Engineer: The site on potato cysteine protease inhibitor 1 mixes greasy side chains, exposed backbone and acidic loop residues. How does a nanobody cover the first without stranding the polar groups?

Target: LVLPEVYDQDGNPLRIGERYIINNPLLGAGAVYLYNIGNLQCPNAVLQHMSIPQFLGEGTPVVFVRKSESDYGDVVRVMTVVYIKFFVKTTKLCVDQTVWKVNDEQLVVTGGKVGNENDIFKIMKTDLVTPGGSKYVYKLLHCPSHLGCKNIGGNFKNGYPRLVTVDDDKDFIPFVFIKA

Starting nanobody: EVQLLESGGGEVQPGGSLRLSCAASGFTISGTIMSWYRQAPGKQREWVSTIMFFGQTLYAESVKGRFTISRDNAKNTLYLQMSSLRAEDTAVYYCAASKSTSFSVRLFSEENYDYWGQGTLVTVKP

Here is the predicted structure of the unmutated complex.
């Protein structure tokens, strides 16, 4: 049984090791980005831009990866294991602090580790019809220990538009992938 | 007690304009997500437009470019300016408010909205 490919907005398969912008098409230029809340040595917050309609926002590129570097170039398939890391120029202290995880407050943050079973994500296709007719719309799931998955949604926390896990199966942020 | 009261509905010729108002009492609209929904005869209620707490606006494709959602925090009132009206815009229009701070797809789900008005009828003549 071969699971469906995940596609970027150009209709090309998403590939392990290549760079993408994750964007929420519903909120106009809702690109996902890495941000430093407070004065931390390494930025760790995963936010969504909240721009006006018509603005196609810039985001922080991500790379989808797996445990083995031999998987570089493989197609990403729906509901298969990936790790997500930001592709960002940063200091020597922070180069290993770009991998996504979900913390005890249900917030998506960096500081995860490729290979850690608690930092596993998956991508699922949605049938959501978006304003402007975006094709290939997905949701992200956090799937710790392979046992249960929660959708990634969005919520304002302390004034910041944060990516979070949500308990309601019907709630999620719709995402598209834009080749960077 | 929270109340939402719509007004401004009526009959209009095709191509005409109307402004709907939704006066809120019992809470302050500046910190909420507010939406307009509409229900045509025999149809399910459908999302029309949303305004977020920081002023971001969203529109259903069928009304984009013709309708404008706005609010006046001093009057605690939400508005829907409708222009270039068409027969398919005929419906009862409902104002809704949510205490949620979510910016996910919940914005478009009726379950997200805690408070609803009783509606105001807009009729666009054939």

Analyst: It starts with CDR3 along the target's backbone at Gly154, Phe156 and Phe172, and CDR2 against target Leu27 and Phe156. All structures and binding changes here are computed, with no confirmation by measurement. Numbering is sequential along each chain, not by an antibody scheme.

Engineer: Binder Gln56 grazes target Met50 and Ser51, while binder Ser104 hydrogen-bonds to the target's Gly154 backbone and touches its Phe172. How is binding affected by Q56W/S104Y?

Analyst: Very negatively, the prediction says. No reliable pose emerges. Tyrosine may be too large so close to the target backbone, though either substitution could be responsible.

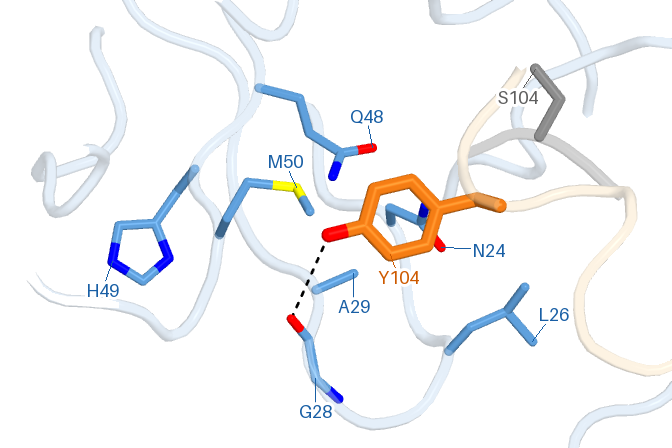
S104Y, with the old side chain gray, the new one orange, and target residues including Leu26, Gln48 and Met50 blue. Dashes in these pictures mark polar contacts in a single prediction; a bond that most other predictions lack is treated as absent in the text.

Engineer: Binder Leu58 rests on target Leu27, and binder Val105 on target Leu128, Asp171, Phe172 and Pro174. Is binding lost with L58V/V105I?

Analyst: No, it's predicted to be preserved, and the start remains the incumbent. Val58 only brushes the target, while Ile105 keeps the backbone hydrogen bond to target Phe172. Both positions seem to tolerate modest aliphatic changes.

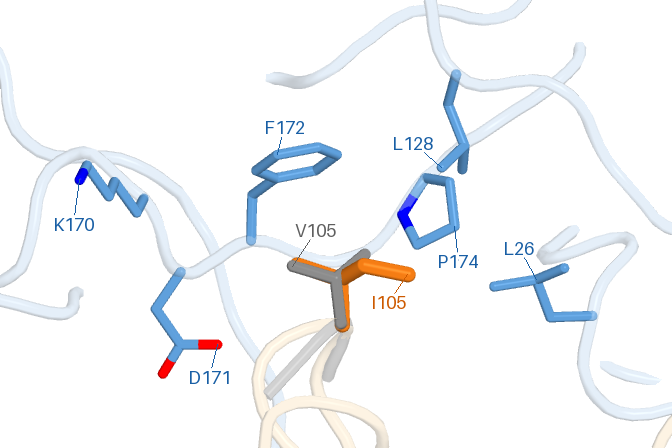
V105I among target Leu128, Asp171, Phe172 and Pro174.

Engineer: Binder Phe53 touches target Phe156, and binder Arg106 forms a salt bridge with target Asp168. Is the F53P/Q56P/L58V/R106G variant a poorer binder than the incumbent?

Analyst: Yes, poorer as modelled. Pro53 still meets target Phe156, and Pro56 reaches target Gly28, Met50 and Ile52, but Gly106 loses the salt bridge. Removing arginine is a plausible cause, though four substitutions come together.

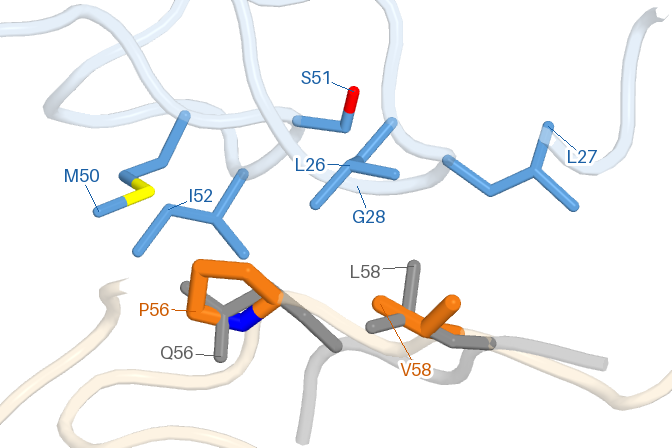
Q56P/L58V beside target Leu27, Gly28, Met50 and Ile52.

Engineer: Rate Q56V/S102R for binding. Gln56 has only light contacts, and binder Ser102 hydrogen-bonds to the target's Gly154 backbone.

Analyst: Neutral, by the prediction. Val56 settles against target Met50 and Arg102 pairs with target Asp171, but the hydrogen bonds from binder positions 102 and 104 to Gly154 disappear. Gains and losses may cancel.

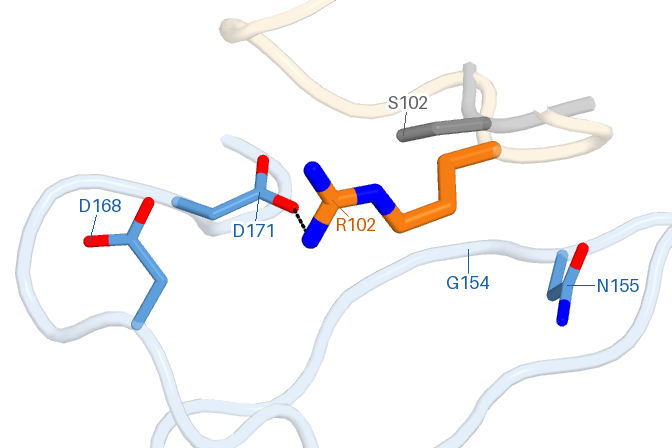
S102R near target Gly154, Asn155, Asp168 and Asp171.

Engineer: Binder Phe103 sits among target Leu27, Gln48, Met50, Phe156 and Pro161. Binder Phe54 also touches Phe156, and binder Thr101 hydrogen-bonds to target Asn155. With F54M/T101M/F103N/R106N, is binding tightened or loosened?

Analyst: Greatly loosened, by the look of the prediction, with no dependable pose. Putting a small polar amide where a ring filled a largely hydrophobic pocket is my main suspect, but it isn't isolated.

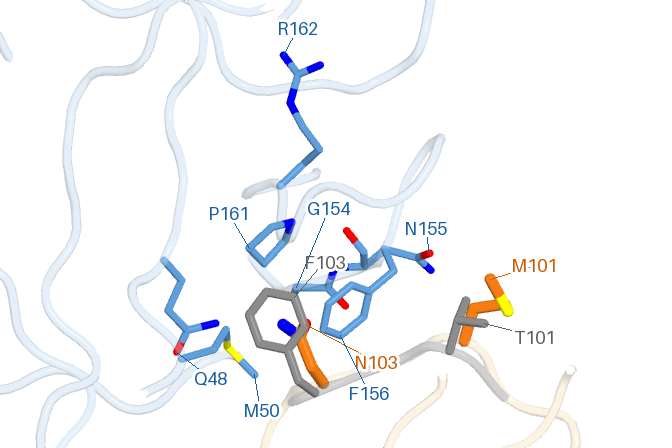
F103N/T101M with target Gln48, Met50, Phe156 and Pro161.

Engineer: I'm thinking about S104G/R106G, at the side chains that bond to target Gly154 and Asp168. Worth it?

Analyst: Probably not; binding is predicted to fall. Gly104 hardly contacts the target, and Gly106 makes just a backbone hydrogen bond to target Asp171. Lost side-chain contacts or a floppier loop could explain it.

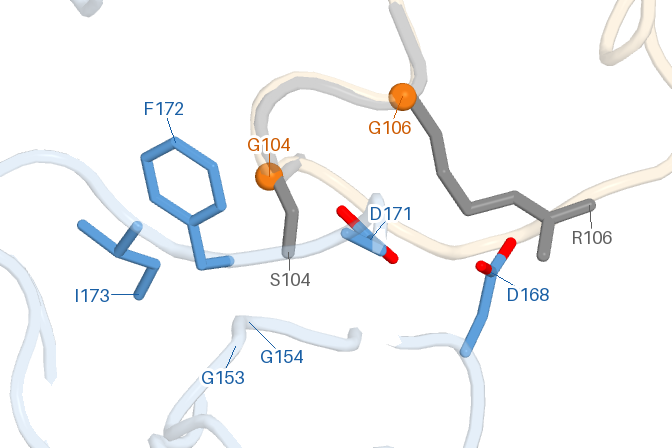
S104G/R106G beside target Gly154, Asp168, Asp171 and Phe172.

Engineer: Binder Ile29, in CDR1, has no lasting target contact. Arg106 lies against target Asp171 besides making its salt bridge. How is binding affected by I29V/R106L?

Analyst: It isn't, really, as computed. Val29 stays out of contact, and Leu106 still lies against Asp171. That suggests the salt bridge is dispensable when a sizeable aliphatic side chain preserves the packing.

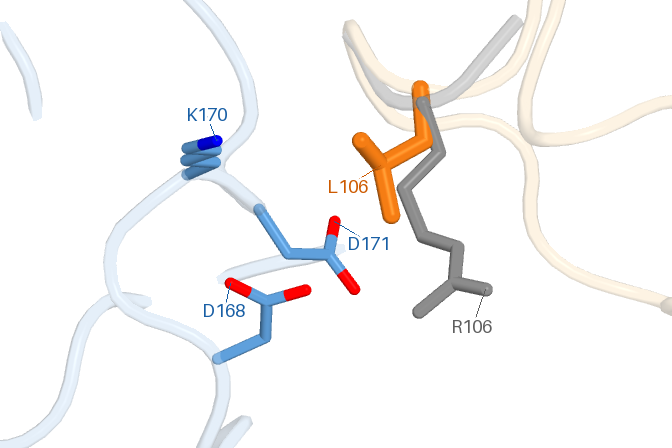
R106L near target Asp168, Lys170 and Asp171.

Engineer: Is binding lost with S104L/R106D, replacing the serine by target Gly154 and the arginine by target Asp168?

Analyst: Yes, predicted binding declines sharply, and the pose is uncertain. Aspartate may be repelled by target Asp168 and Asp171, leucine may crowd the backbone, or both.

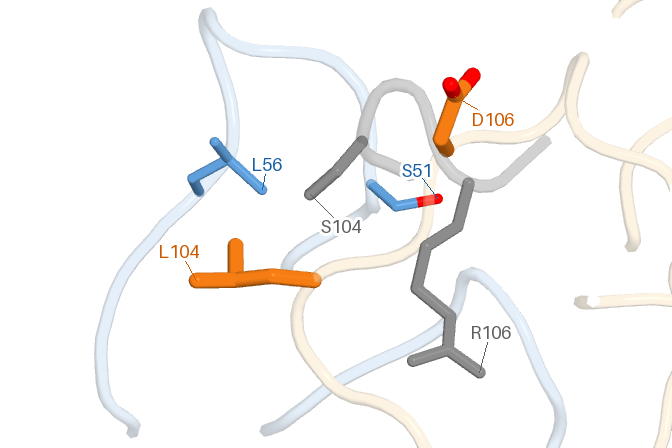
S104L/R106D, with the old binder laid onto the new pose and target Ser51 and Leu56 drawn.

Engineer: Binder Met52 skims target Met50. Thr101 bonds to target Asn155, and Ser104 and Val105 both touch target Phe172. Is M52L/T101Q/S104G/V105L a poorer binder than the incumbent?

Analyst: No, it is predicted to be slightly better and becomes the incumbent. Gln101 trades the Asn155 bond for packing against target Phe156. Leu105 keeps the backbone bond to Phe172, and both its backbone and binder Ser102 gain hydrogen bonds to target Asp171. The loop may seat better, but no single substitution can take the credit.

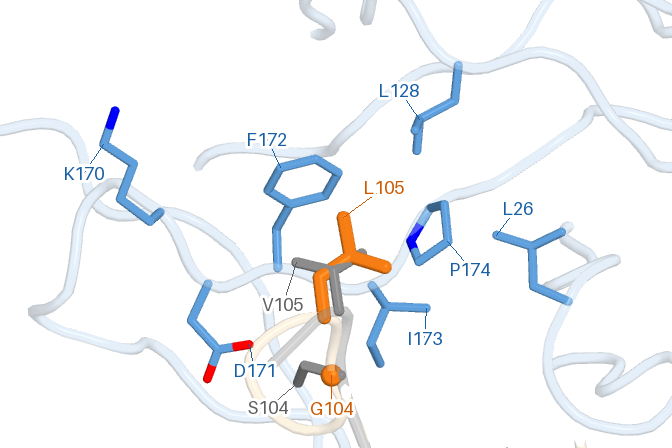
V105L/S104G among target Leu128, Asp171, Phe172 and Pro174.

Engineer: In this incumbent, Phe54 contacts target Phe156, and Gln56 rests on target Met50 and Ser51. Rate F54L/Q56P.

Analyst: Slightly beneficial, as modelled, so both carry forward. Leu54 meets target Phe55 and Gly159, and Pro56 meets target Met50 and Ile52. Together they may fit CDR2 a little better to this nonpolar surface.

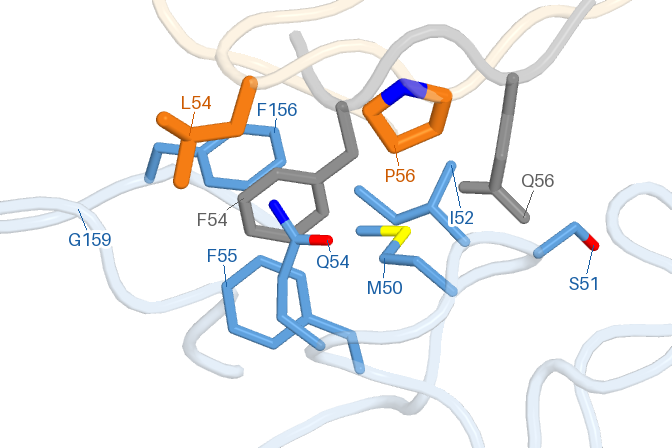
F54L/Q56P with target Met50, Ile52, Phe55, Phe156 and Gly159.

Engineer: With P56Y/L105V, is binding tightened or loosened? Pro56 has the contacts you just gave, and Leu105 covers target Phe172 and Pro174.

Analyst: Seemingly neither in the prediction, so the incumbent stays. Tyr56 hydrogen-bonds to the target's Leu27 backbone, and Val105 retains Phe172 and Pro174. Position 56 can apparently accommodate a ring, and an added hydrogen bond need not bring a gain.

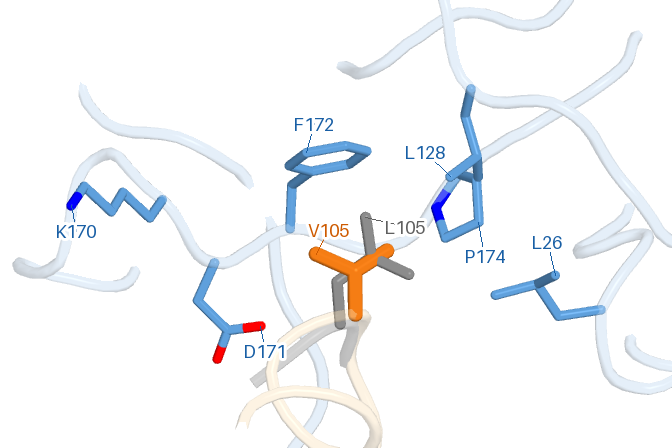
L105V beside target Asp171, Phe172 and Pro174.

Engineer: I'm considering S102Y/F103T. Ser102 bonds to target Gly154 and Asp171, and Phe103 occupies the pocket by target Met50 and Phe156. Worth it?

Analyst: Probably not; a large fall in binding is predicted. Tyr102 loses both hydrogen bonds. Thr103 keeps its backbone bond to Gly154 but no longer reaches target Gln48, Asn155, Pro161 or Ile173. An underfilled pocket and the missing bonds could both contribute.

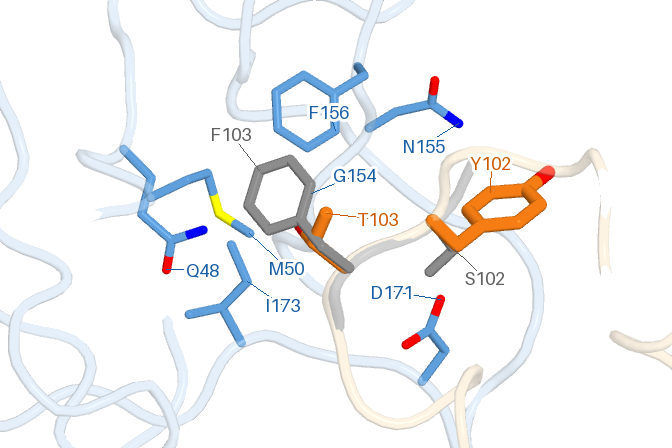
F103T/S102Y among target Gln48, Met50, Gly154, Phe156 and Asp171.

Engineer: Binder Gly55 just brushes target Ile52, and Arg106 still pairs with target Asp168. How is binding affected by G55F/R106N?

Analyst: Negatively, as computed. The binder's new Phe55 reaches target Leu27, Met50 and Phe156, while binder Phe53 loses Phe156. Asn106 hydrogen-bonds to target Asp171 but lacks the salt bridge. The new ring may simply displace another, and asparagine may be too short and polar to replace arginine.

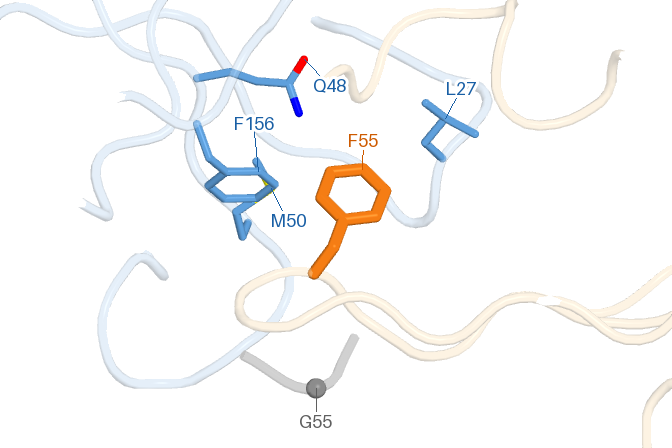
G55F, with the old binder laid onto the new pose, near target Leu27, Met50 and Phe156.

Engineer: Binder Phe53 touches target Phe156 and Gly159, while binder Leu107 has no consistent contact. Is binding lost with F53P/L107R?

Analyst: Yes, modelled binding declines steeply. Pro53 retains Phe156 and Arg107 finds no steady partner. Nearby contacts shift, with binder Leu58 leaving target Leu27, but they don't explain so large a drop.

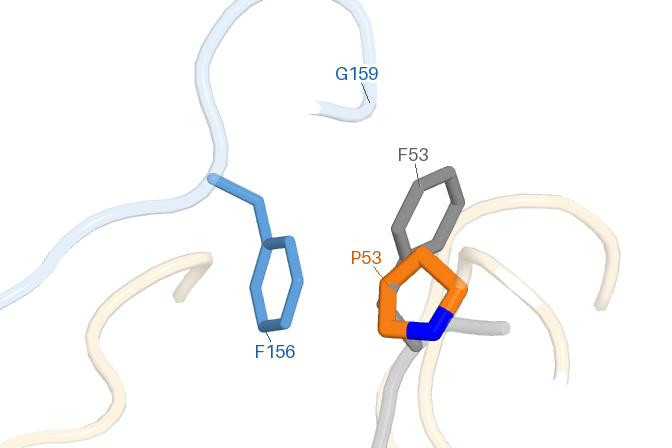
F53P beside target Phe156 and Gly159.

Engineer: Leu58 sits on target Leu27, and Arg106 engages target Asp168 and Asp171. Is L58V/R106G a poorer binder than the incumbent?

Analyst: Yes, it is expected to be poorer. Val58 contacts target Leu26 and Leu27, while Gly106 keeps only its backbone bond to Asp171. Since L58V appears in a neutral variant, the missing side chain at 106 is the likelier cause.

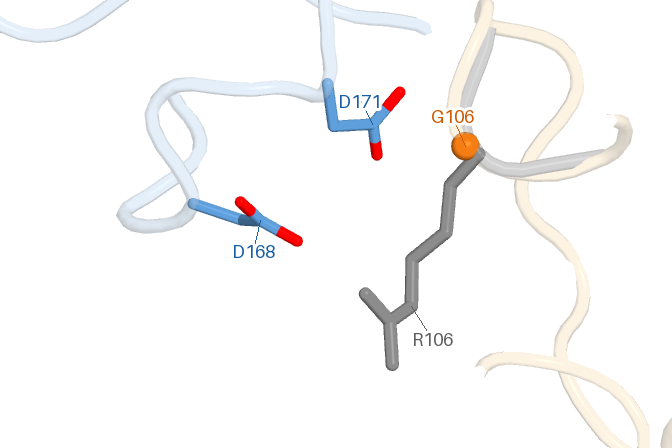
R106G near target Asp168 and Asp171.

Engineer: Rate L58Q/F103W/G104Y/L105M. On the binder, Leu58 touches target Leu27, Phe103 fills its pocket, Gly104 lies lightly by target Gly154 and Phe172, and Leu105 covers target Phe172 and Pro174.

Analyst: Very harmful, the prediction suggests, and no trustworthy pose is found. Larger rings at 103 and 104 may overcrowd the stretch where the two backbones pair, though the loss can't be assigned to any one of the four substitutions.

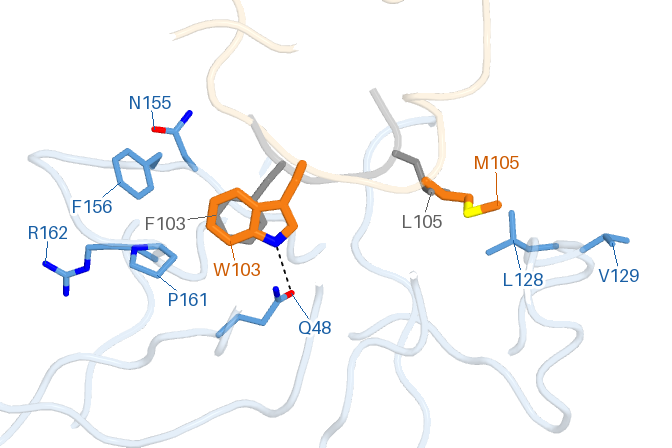
F103W/L105M with target Gln48, Leu128, Phe156 and Pro161.

Engineer: Phe53 lies against target Phe156 and Gly159, and Pro56 against target Met50 and Ile52. With F53P/P56T, is binding tightened or loosened?

Analyst: Tightened, according to the prediction, and this variant becomes the incumbent. Pro53 keeps Phe156, Thr56 only skims target Met50 and Ser51, and binder Leu54 moves from target Phe55 to target Pro161. CDR2 may settle more favorably. F53P also appears in two losing variants, both with proline at 56, so its value may depend on the accompanying substitutions.

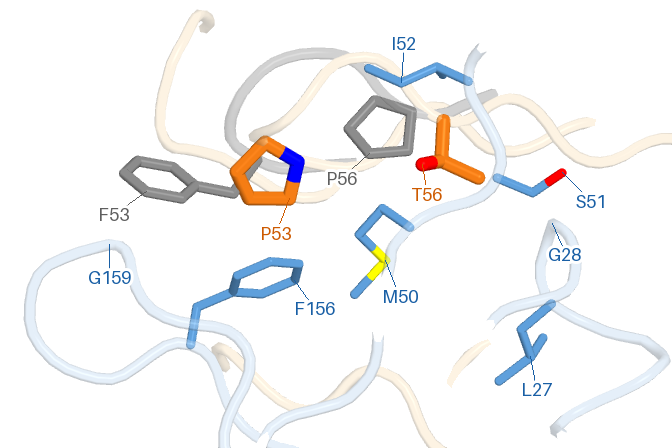
P56T/F53P with target Met50, Ser51, Ile52, Phe156 and Gly159.

Engineer: Which design is best overall?

Analyst: That one. It carries M52L/F53P/F54L/Q56T/T101Q/S104G/V105L and is predicted to bind far better than the start, with moderate confidence in the modelled interface.

Final nanobody: EVQLLESGGGEVQPGGSLRLSCAASGFTISGTIMSWYRQAPGKQREWVSTILPLGTTLYAESVKGRFTISRDNAKNTLYLQMSSLRAEDTAVYYCAASKSQSFGLRLFSEENYDYWGQGTLVTVKP

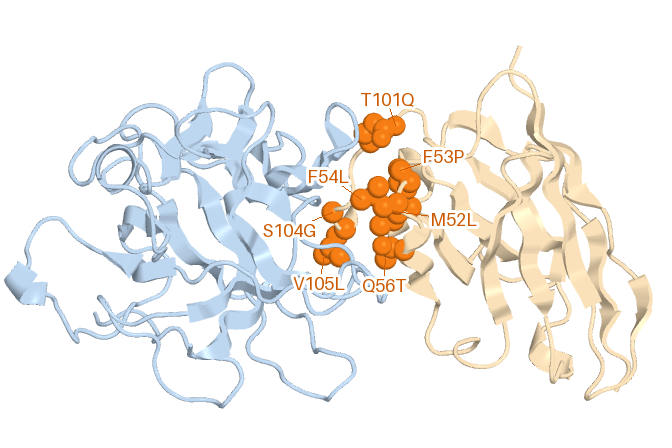
The whole final complex, with the target pale blue, the binder pale orange and the side chains that differ from the start as orange spheres.

Engineer: What does this target want from a binder?

Analyst: The predictions favor a CDR3 whose backbone at 101, 103 and 105 pairs with target Phe156, Gly154 and Phe172. Along it, they favor phenylalanine at 103 to fill the pocket by target Met50, Phe156 and Pro161, glycine or serine at 104, and an aliphatic side chain at 105 over target Phe172. Binder Ser102 and Arg106 suit the acidic patch of target Asp168 and Asp171, though arginine at 102 and leucine at 106 also seem tolerated.

In CDR2, they favor compact nonpolar residues, with binder Leu52, Pro53 and Leu54 gathered around target Phe156 and binder Leu58 on target Leu27. Position 56 accepts varied side chains, and more contact there isn't necessarily better.

They disfavor replacing Phe103, adding bulk at 104, and putting glycine, asparagine or aspartate at 106. Every variant combines substitutions, so each of these preferences is an inference from recurring patterns.